Student: The target is an IPExxxVDY family protein from Chitinophagia, possibly just one domain of it: MSGKLILDQDAINENDFEGSRILGISAPIKNYQFCILLNQYMGFEFRFNPDHEIALKRKNRTYYFSMYEGTEPTTSIQHFVYHNQFDGEYLLPELKHMDFIWWIRGEWIEDEKVNDILQTVRDIKGVQMVAELTPDQIKNKGHLIFE

The starting design is a 94-residue minibinder: RKLSLKINDGDIDVYIEIIIDKGSNSVDMSSEKGGKKKKISHDEFLHHILSYLLKNKIYDIFDEINSILDEIDEPDFKTIILVAEILKKKLGLN

The two are predicted to dock like this:
């Protein structure tokens, strides 16, 4: 098709993040232990979902990143926690200081809920920093979209 | 020598098979959900083991395995064998 009808991939990616909240976490904790700690402090039941993989192609190699999926018993809000690195490569290279990225996806996510999550994560031993990130300022947030 | 284990983490079944032969060792780890089987990484396996122990309230082994994992930088072949041997010996898993 001519260039006049090319879909705007950036606009498509922005729709996926509409209403979303994104957290960055700095913690020198192994990914398979960190999500267990989240489950001990909160009831999201994070686990690997074998149906979904996060992969990036860099030159002649594919890098696979861990993604943990959590649920809430009383809402339709989805939770995805990503380990931000694998074998020297970063899922979100602009955020190299963040060990984990947490995508909270849903409608009408209240600020109080996010603040409660931030406070709880700050209380986990070994967590050095947790901050809410502005999705518009994450250039490579499309890497978080699985499938 | 051969060690095989199966655990479940909710609706996900996790399998490990370890074969120790003269000068060679193999570890095969997989998960199965809805009849679909897939190889998994060391990190995925360890997460499921910790999840299993926590959900089943097996706290003494949970703490023991976490203590071992705290001492390492990256899980390797030896780590997976050690964890699997602990599970088989202390829980009688088959």
């Amino acid at each position: 098709m001519s260039g006049k009808l090319i879909l705007d991939q950036d606009a498509i990616n922005e729709n996926d993040f509409e209403g979303s909240r994104i957290l960055g976490i700095s913690a020198p904790i192994k990914n398979y232990q960190f999500c267990i700690l989240l489950n001990q402090y909160m009831g999201f039941e994070f686990r690997f979902n074998p149906d979904h993989e996060i992969a990036l192609k860099r030159k002649n190699r594919t890098y696979y990143f861990s993604m943990y999926e959590g649920t809430e018993p009383t809402t339709s809000i989805q939770h995805f926690v990503y380990h931000n690195q694998f074998d020297g490569e970063y899922l979100l290279p602009e955020l190299k200081h963040m060990d984990f990225i947490w995508w909270i996806r849903g409608e009408w996510i209240e600020d109080e809920k996010v603040n409660d999550i931030l406070q709880t994560v700050r209380d986990i031993k070994g967590v050095q920093m947790v901050a809410e990130l502005t999705p518009d300022q994450i250039k490579n947030k499309g890497h978080l979209i699985f499938e | 020598r051969k060690l095989s284990l199966k655990i479940n983490d909710g609706d996900i079944d996790v399998y490990i098979e370890i074969i120790i032969d003269k000068g060679s060792n193999s570890v095969d780890m997989s998960s199965e959900k809805g009849g679909k089987k897939k190889k998994i990484s060391h990190d995925e396996f360890l997460h499921h083991i910790l999840s299993y122990l926590l959900k089943n309230k097996i706290y003494d082994i949970f703490d023991e395995i976490n203590s071992i994992l705290d001492e390492i930088d990256e899980p390797d072949f030896k780590t997976i064998i050690l964890v699997a041997e602990i599970l088989k010996k202390k829980l009688g898993l088959n």

Where do they meet?

Tutor: All structures and binding effects here are predictions, and none is measured. The site includes a target helix bearing N31, Y32, Q33, I36, N39 and Q40, with K30 just before it and a loop from E45 to D51 after it. The binder's first two helices cover the target helix, while its strands and first helix meet the loop. Each mutant is compared with the reference, the best design so far.

Student: What does I12T+K33I+K38Y do to the binder?

Tutor: Predicted affinity falls sharply. In the reference, all three positions touch target P50, and binder K33 forms a salt bridge with target D51, which isoleucine cannot make. The mutant has no reliable placement, so no single swap can be blamed.

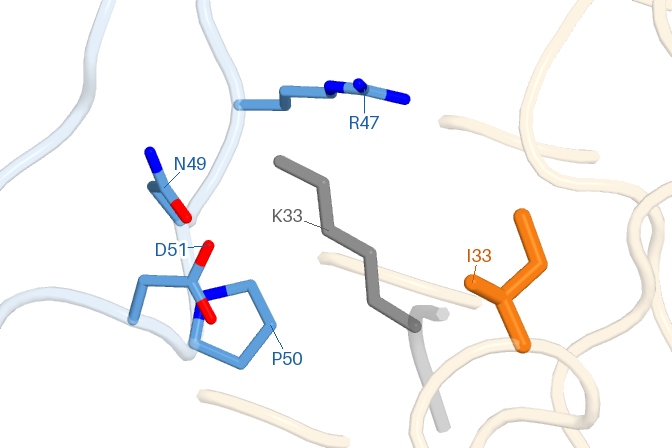
K33I, overlaid on the reference pose near target R47, N49, P50 and D51, with the old side chain gray, the new one orange and target residues blue. These views use one predicted model apiece and draw its polar contacts as dashes; the text goes by what most predictions agree on, which may be fewer bonds.

Student: What about K38R+E44K+H47K?

Tutor: It is expected to be a much weaker binder, with an uncertain pose. Binder H47 normally nestles among target Y32, I36, R47, F48 and Y68. Lysine may suit that largely aromatic setting poorly, though the other swaps could matter too.

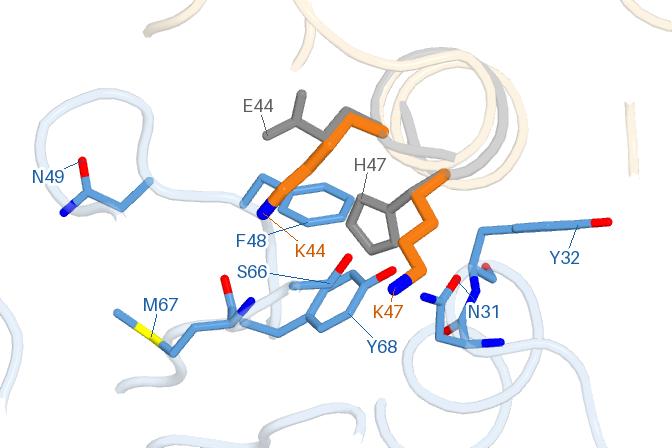
H47K and E44K, overlaid on the reference pose near target Y32, F48 and Y68.

Student: And D9S+D43E+N66G?

Tutor: This is computed to be strongly unfavorable, and no dependable complex emerges. In the reference, binder D9's backbone, D43 and N66 hydrogen-bond to target R47, N31 and Q33, respectively. Glycine removes a bonding side chain and may loosen the second helix, but the effects are inseparable.

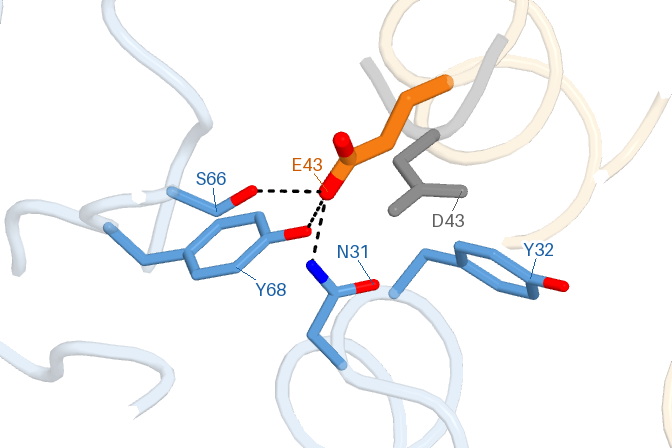
D43E, with target N31, Y32, S66 and Y68.

Student: How does E44Y fare?

Tutor: It is predicted to impair binding. Binder E44 lies against target F48. A ring might seem a natural partner, but the mutant's placement is too uncertain to show what happens.

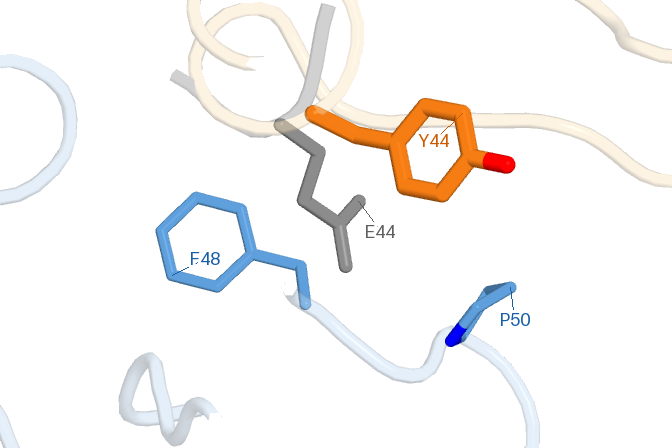
E44Y, with target F48 and P50.

Student: What about K38Y alone?

Tutor: Predicted affinity rises, and this becomes the reference. Like lysine, tyrosine touches target P50, but it adds a hydrogen bond to target D51. Its ring and hydroxyl plausibly suit a proline beside an acid. The first mutant's trouble therefore probably involves its other swaps.

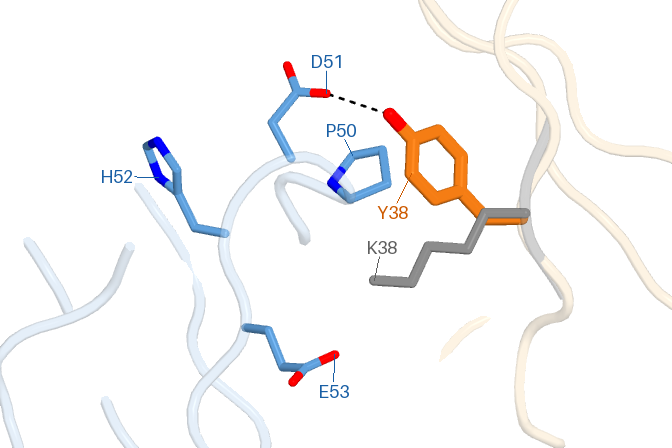
K38Y, with target P50, D51, H52 and E53.

Student: What happens with H48V?

Tutor: It is predicted to be deleterious. Valine makes fuller contact with target F48 than the histidine does, but binder H47 loses its hold on that ring. The trade may be a poor one.

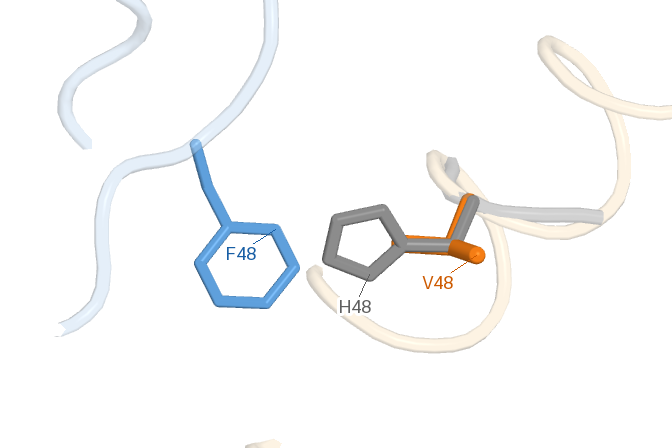
H48V, with target F48.

Student: And Y38R?

Tutor: That is computed to be unfavorable. Arginine still touches target P50, but the hydrogen bond to target D51 disappears and no salt bridge replaces it. An opposite charge nearby does not guarantee pairing.

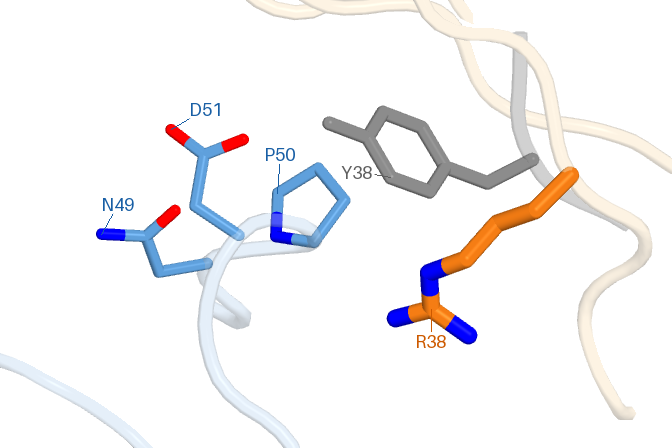
Y38R, with target N49, P50 and D51.

Student: What does K55Q+L69E+I72L do?

Tutor: Predicted affinity falls steeply, and the pose becomes unreliable. Glutamine removes a positive charge near target R47, but glutamate puts a negative one where binder L69 meets the ring of target Y32. Binder L69 and I72 also make backbone hydrogen bonds to target K30, which could be disturbed.

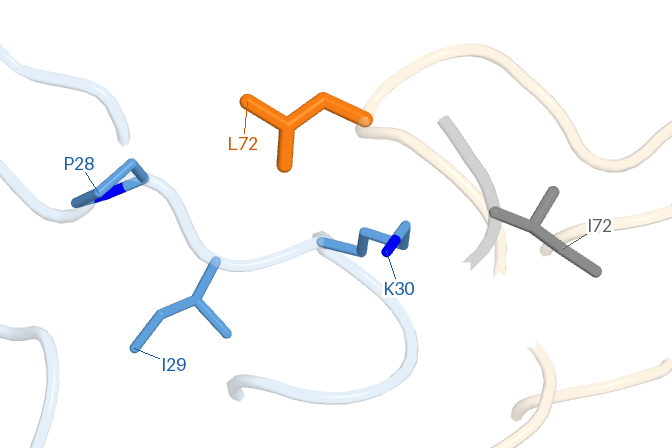
I72L, overlaid on the reference pose near target P28, I29 and K30.

Student: How about F62T?

Tutor: The mutant is expected to be a weaker binder. Binder F62 rests against target I36 and Q40, whereas threonine keeps no lasting contact. It may be too small or too polar here.

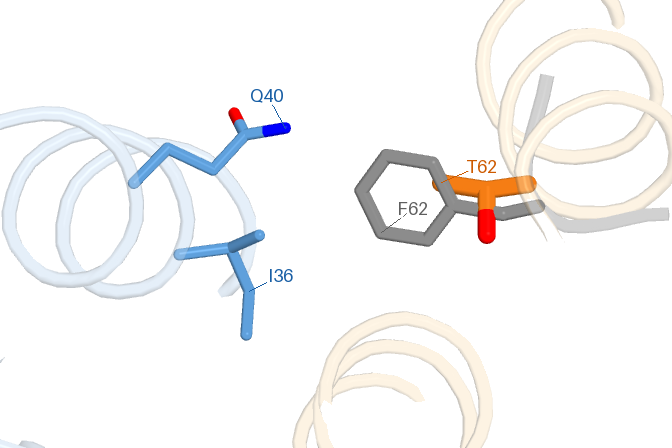
F62T, with target I36 and Q40.

Student: And Y38I+E44K+L46W?

Tutor: Together they are predicted to impair binding. The new side chains still touch target P50, F48 and Y32, respectively, but isoleucine cannot hydrogen-bond to target D51. Binder H47 also loses target I36 and F48, and binder L69 loses target Y32. Any of these losses could contribute.

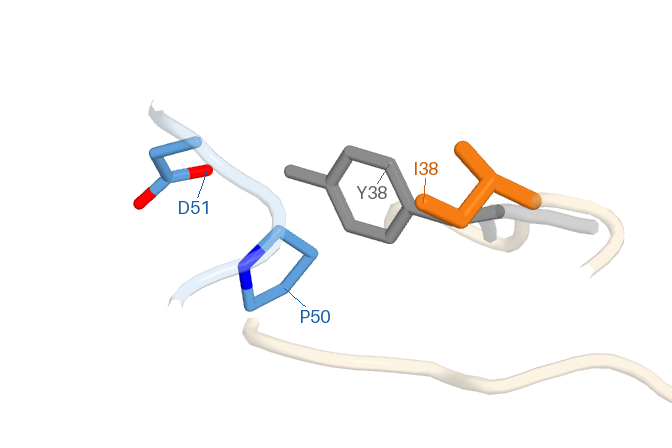
Y38I, with target P50 and D51.

Student: What about E44Q+L46F+S51Y?

Tutor: This is computed to be strongly favorable and becomes the reference. Binder S51 only grazes target I36, while tyrosine lies against both it and target R47. Binder Q44 retains target F48, binder F46 brings a ring to target Y32, and binder K55 gains a salt bridge with target E45. Fuller coverage may explain the gain, although binder H47 gives up target Y32 and I36, and no swap is isolated.

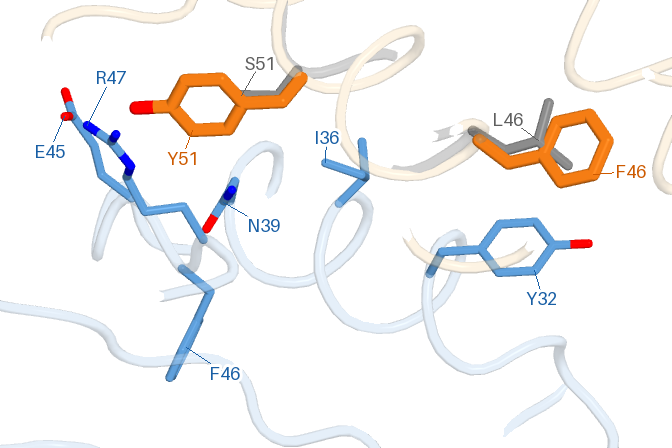
S51Y and L46F, with target Y32, I36, N39, E45 and R47.

Student: What does L54Y+I72V+K89E do?

Tutor: Predicted affinity rises, and all three are carried forward. Binder L54 touches target N39 and Q40, while tyrosine meets target I36 and Q40. Valine preserves the backbone bond to target K30, and position 89 stays off the interface. Binder L50 shifts from target I36 to Q33, and binder F62 loses target Q40. These exchanges do not clearly explain the gain.

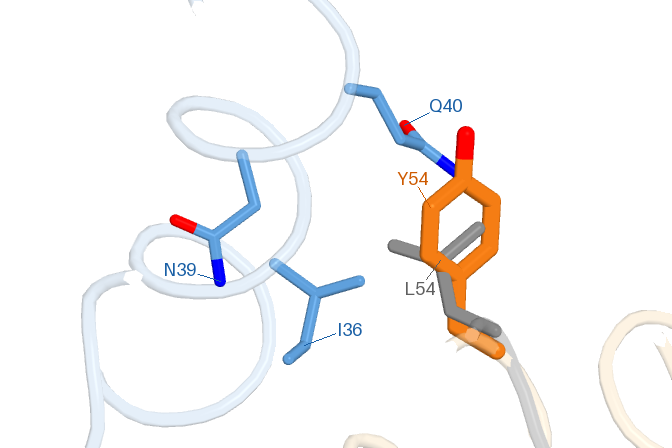
L54Y, with target I36, N39 and Q40.

Student: And F62L?

Tutor: It is predicted to be beneficial, giving a new reference. Leucine only brushes target I36, which phenylalanine contacts directly. However, binder L50 regains target I36, and binder Y54 now touches target N39 and hydrogen-bonds to its backbone. Leucine may leave its neighbors room while supplying nonpolar bulk that threonine lacks, though threonine's result comes from an earlier reference.

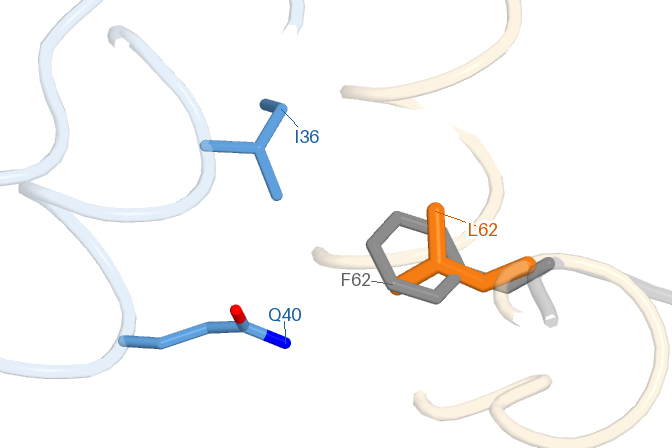
F62L, with target I36 and Q40.

Student: What happens with D9N?

Tutor: It is predicted to be neutral, so the reference keeps D9. The hydrogen bond to target R47 persists, presumably because it uses the binder's backbone, which both residues share.

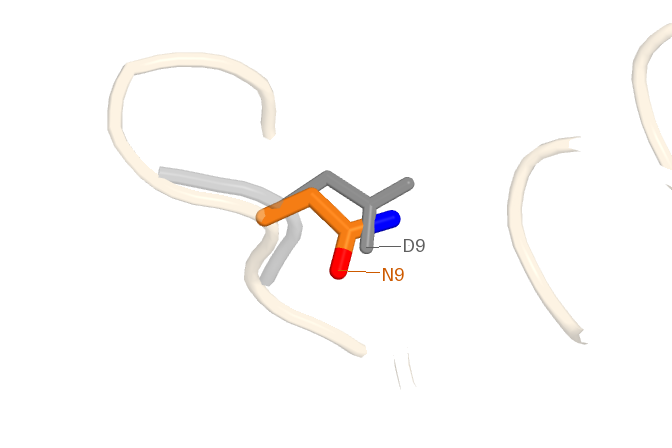
D9N, with no target residue close enough to be drawn.

Student: How about K33L+L50V+Y54H?

Tutor: It is expected to be a far weaker binder. Leucine retains target P50 but loses the lysine's salt bridge to target D51 and hydrogen bond to target N49. Valine no longer reaches target Q33, and histidine lacks the tyrosine's hydrogen bonds to target N39 and E45. Binder D9 and D11 also release target R47. The cost may be shared among these losses.

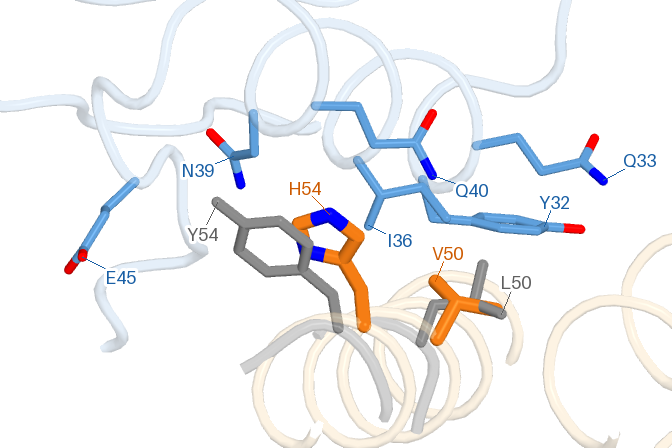
Y54H and L50V, with target Y32, Q33, I36, N39, Q40 and E45.

Student: And Q44G+L69S+P75N?

Tutor: Predicted affinity falls a long way. Glycine gives up target F48, and asparagine loses the proline's contact with target K30. Serine keeps target K30 and Y32 and hydrogen-bonds to target Q33, apparently without compensating. Glycine might also destabilize the first helix.

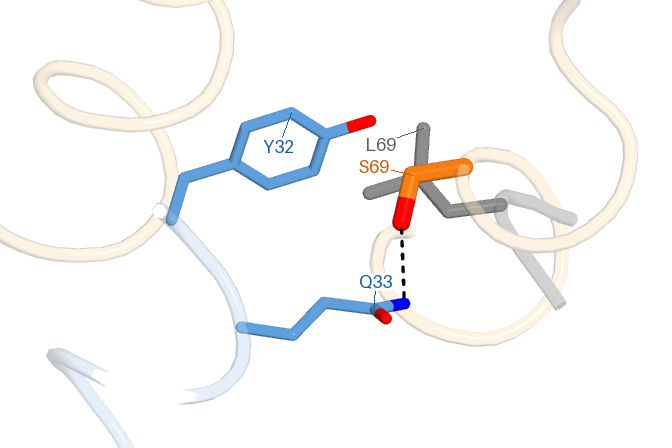
L69S, with target Y32 and Q33.

Student: What about L50E?

Tutor: It is predicted to be severely deleterious. Binder L50 sits against target Y32, Q33 and I36. Glutamate loses target Q33, and binder Y54's backbone-directed bond to target N39 also goes. Placing a charge against this largely nonpolar patch without a partner is probably costly.

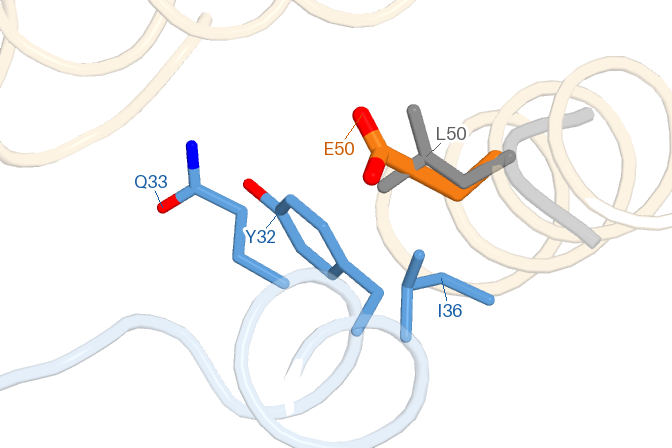
L50E, with target Y32, Q33 and I36.

Student: Which design comes out best?

Tutor: The one carrying K38Y+E44Q+L46F+S51Y+L54Y+F62L+I72V+K89E. It is expected to be a much stronger binder than the start, and its interface is confidently modelled: RKLSLKINDGDIDVYIEIIIDKGSNSVDMSSEKGGKKYKISHDQFFHHILYYLYKNKIYDILDEINSILDEVDEPDFKTIILVAEILKEKLGLN

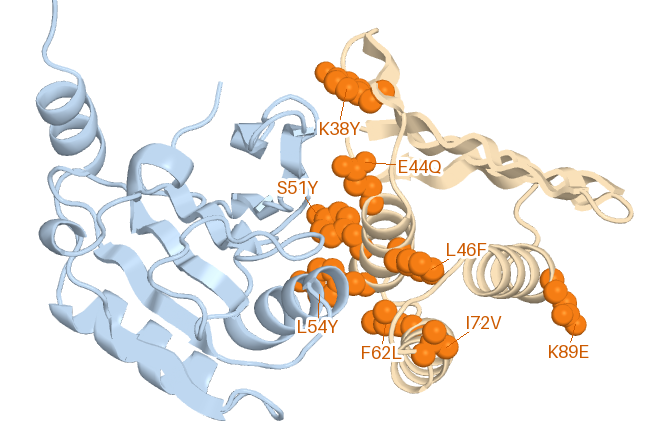
The final complex, with the target pale blue, the binder pale orange and side chains that differ from the start as orange spheres.

Student: So what does this target want from a binder?

Tutor: The predictions favor nonpolar coverage of target Y32 and I36, edged with hydrogen bonds. Single swaps support leucine at binder position 50, leucine at 62, and tyrosine at 38 to meet target P50 and D51.

Evidence from combined swaps favors binder F46 and L69 against target Y32, Q44 and H47 against target F48, and Y51 and Y54 spanning target I36 and E45. The best model also keeps salt bridges from binder D11, K33 and K55 to target R47, D51 and E45, respectively, and hydrogen bonds from binder D43, N66 and D70 to target N31 and Q33. Binder positions 9, 69 and 72 bond through the backbone, and 9 tolerates asparagine.

The predictions disfavor glutamate at binder position 50, threonine at 62, arginine at 38, valine at 48 and, in the starting design, tyrosine at 44. They also caution against adding a contact at the expense of a neighbor's.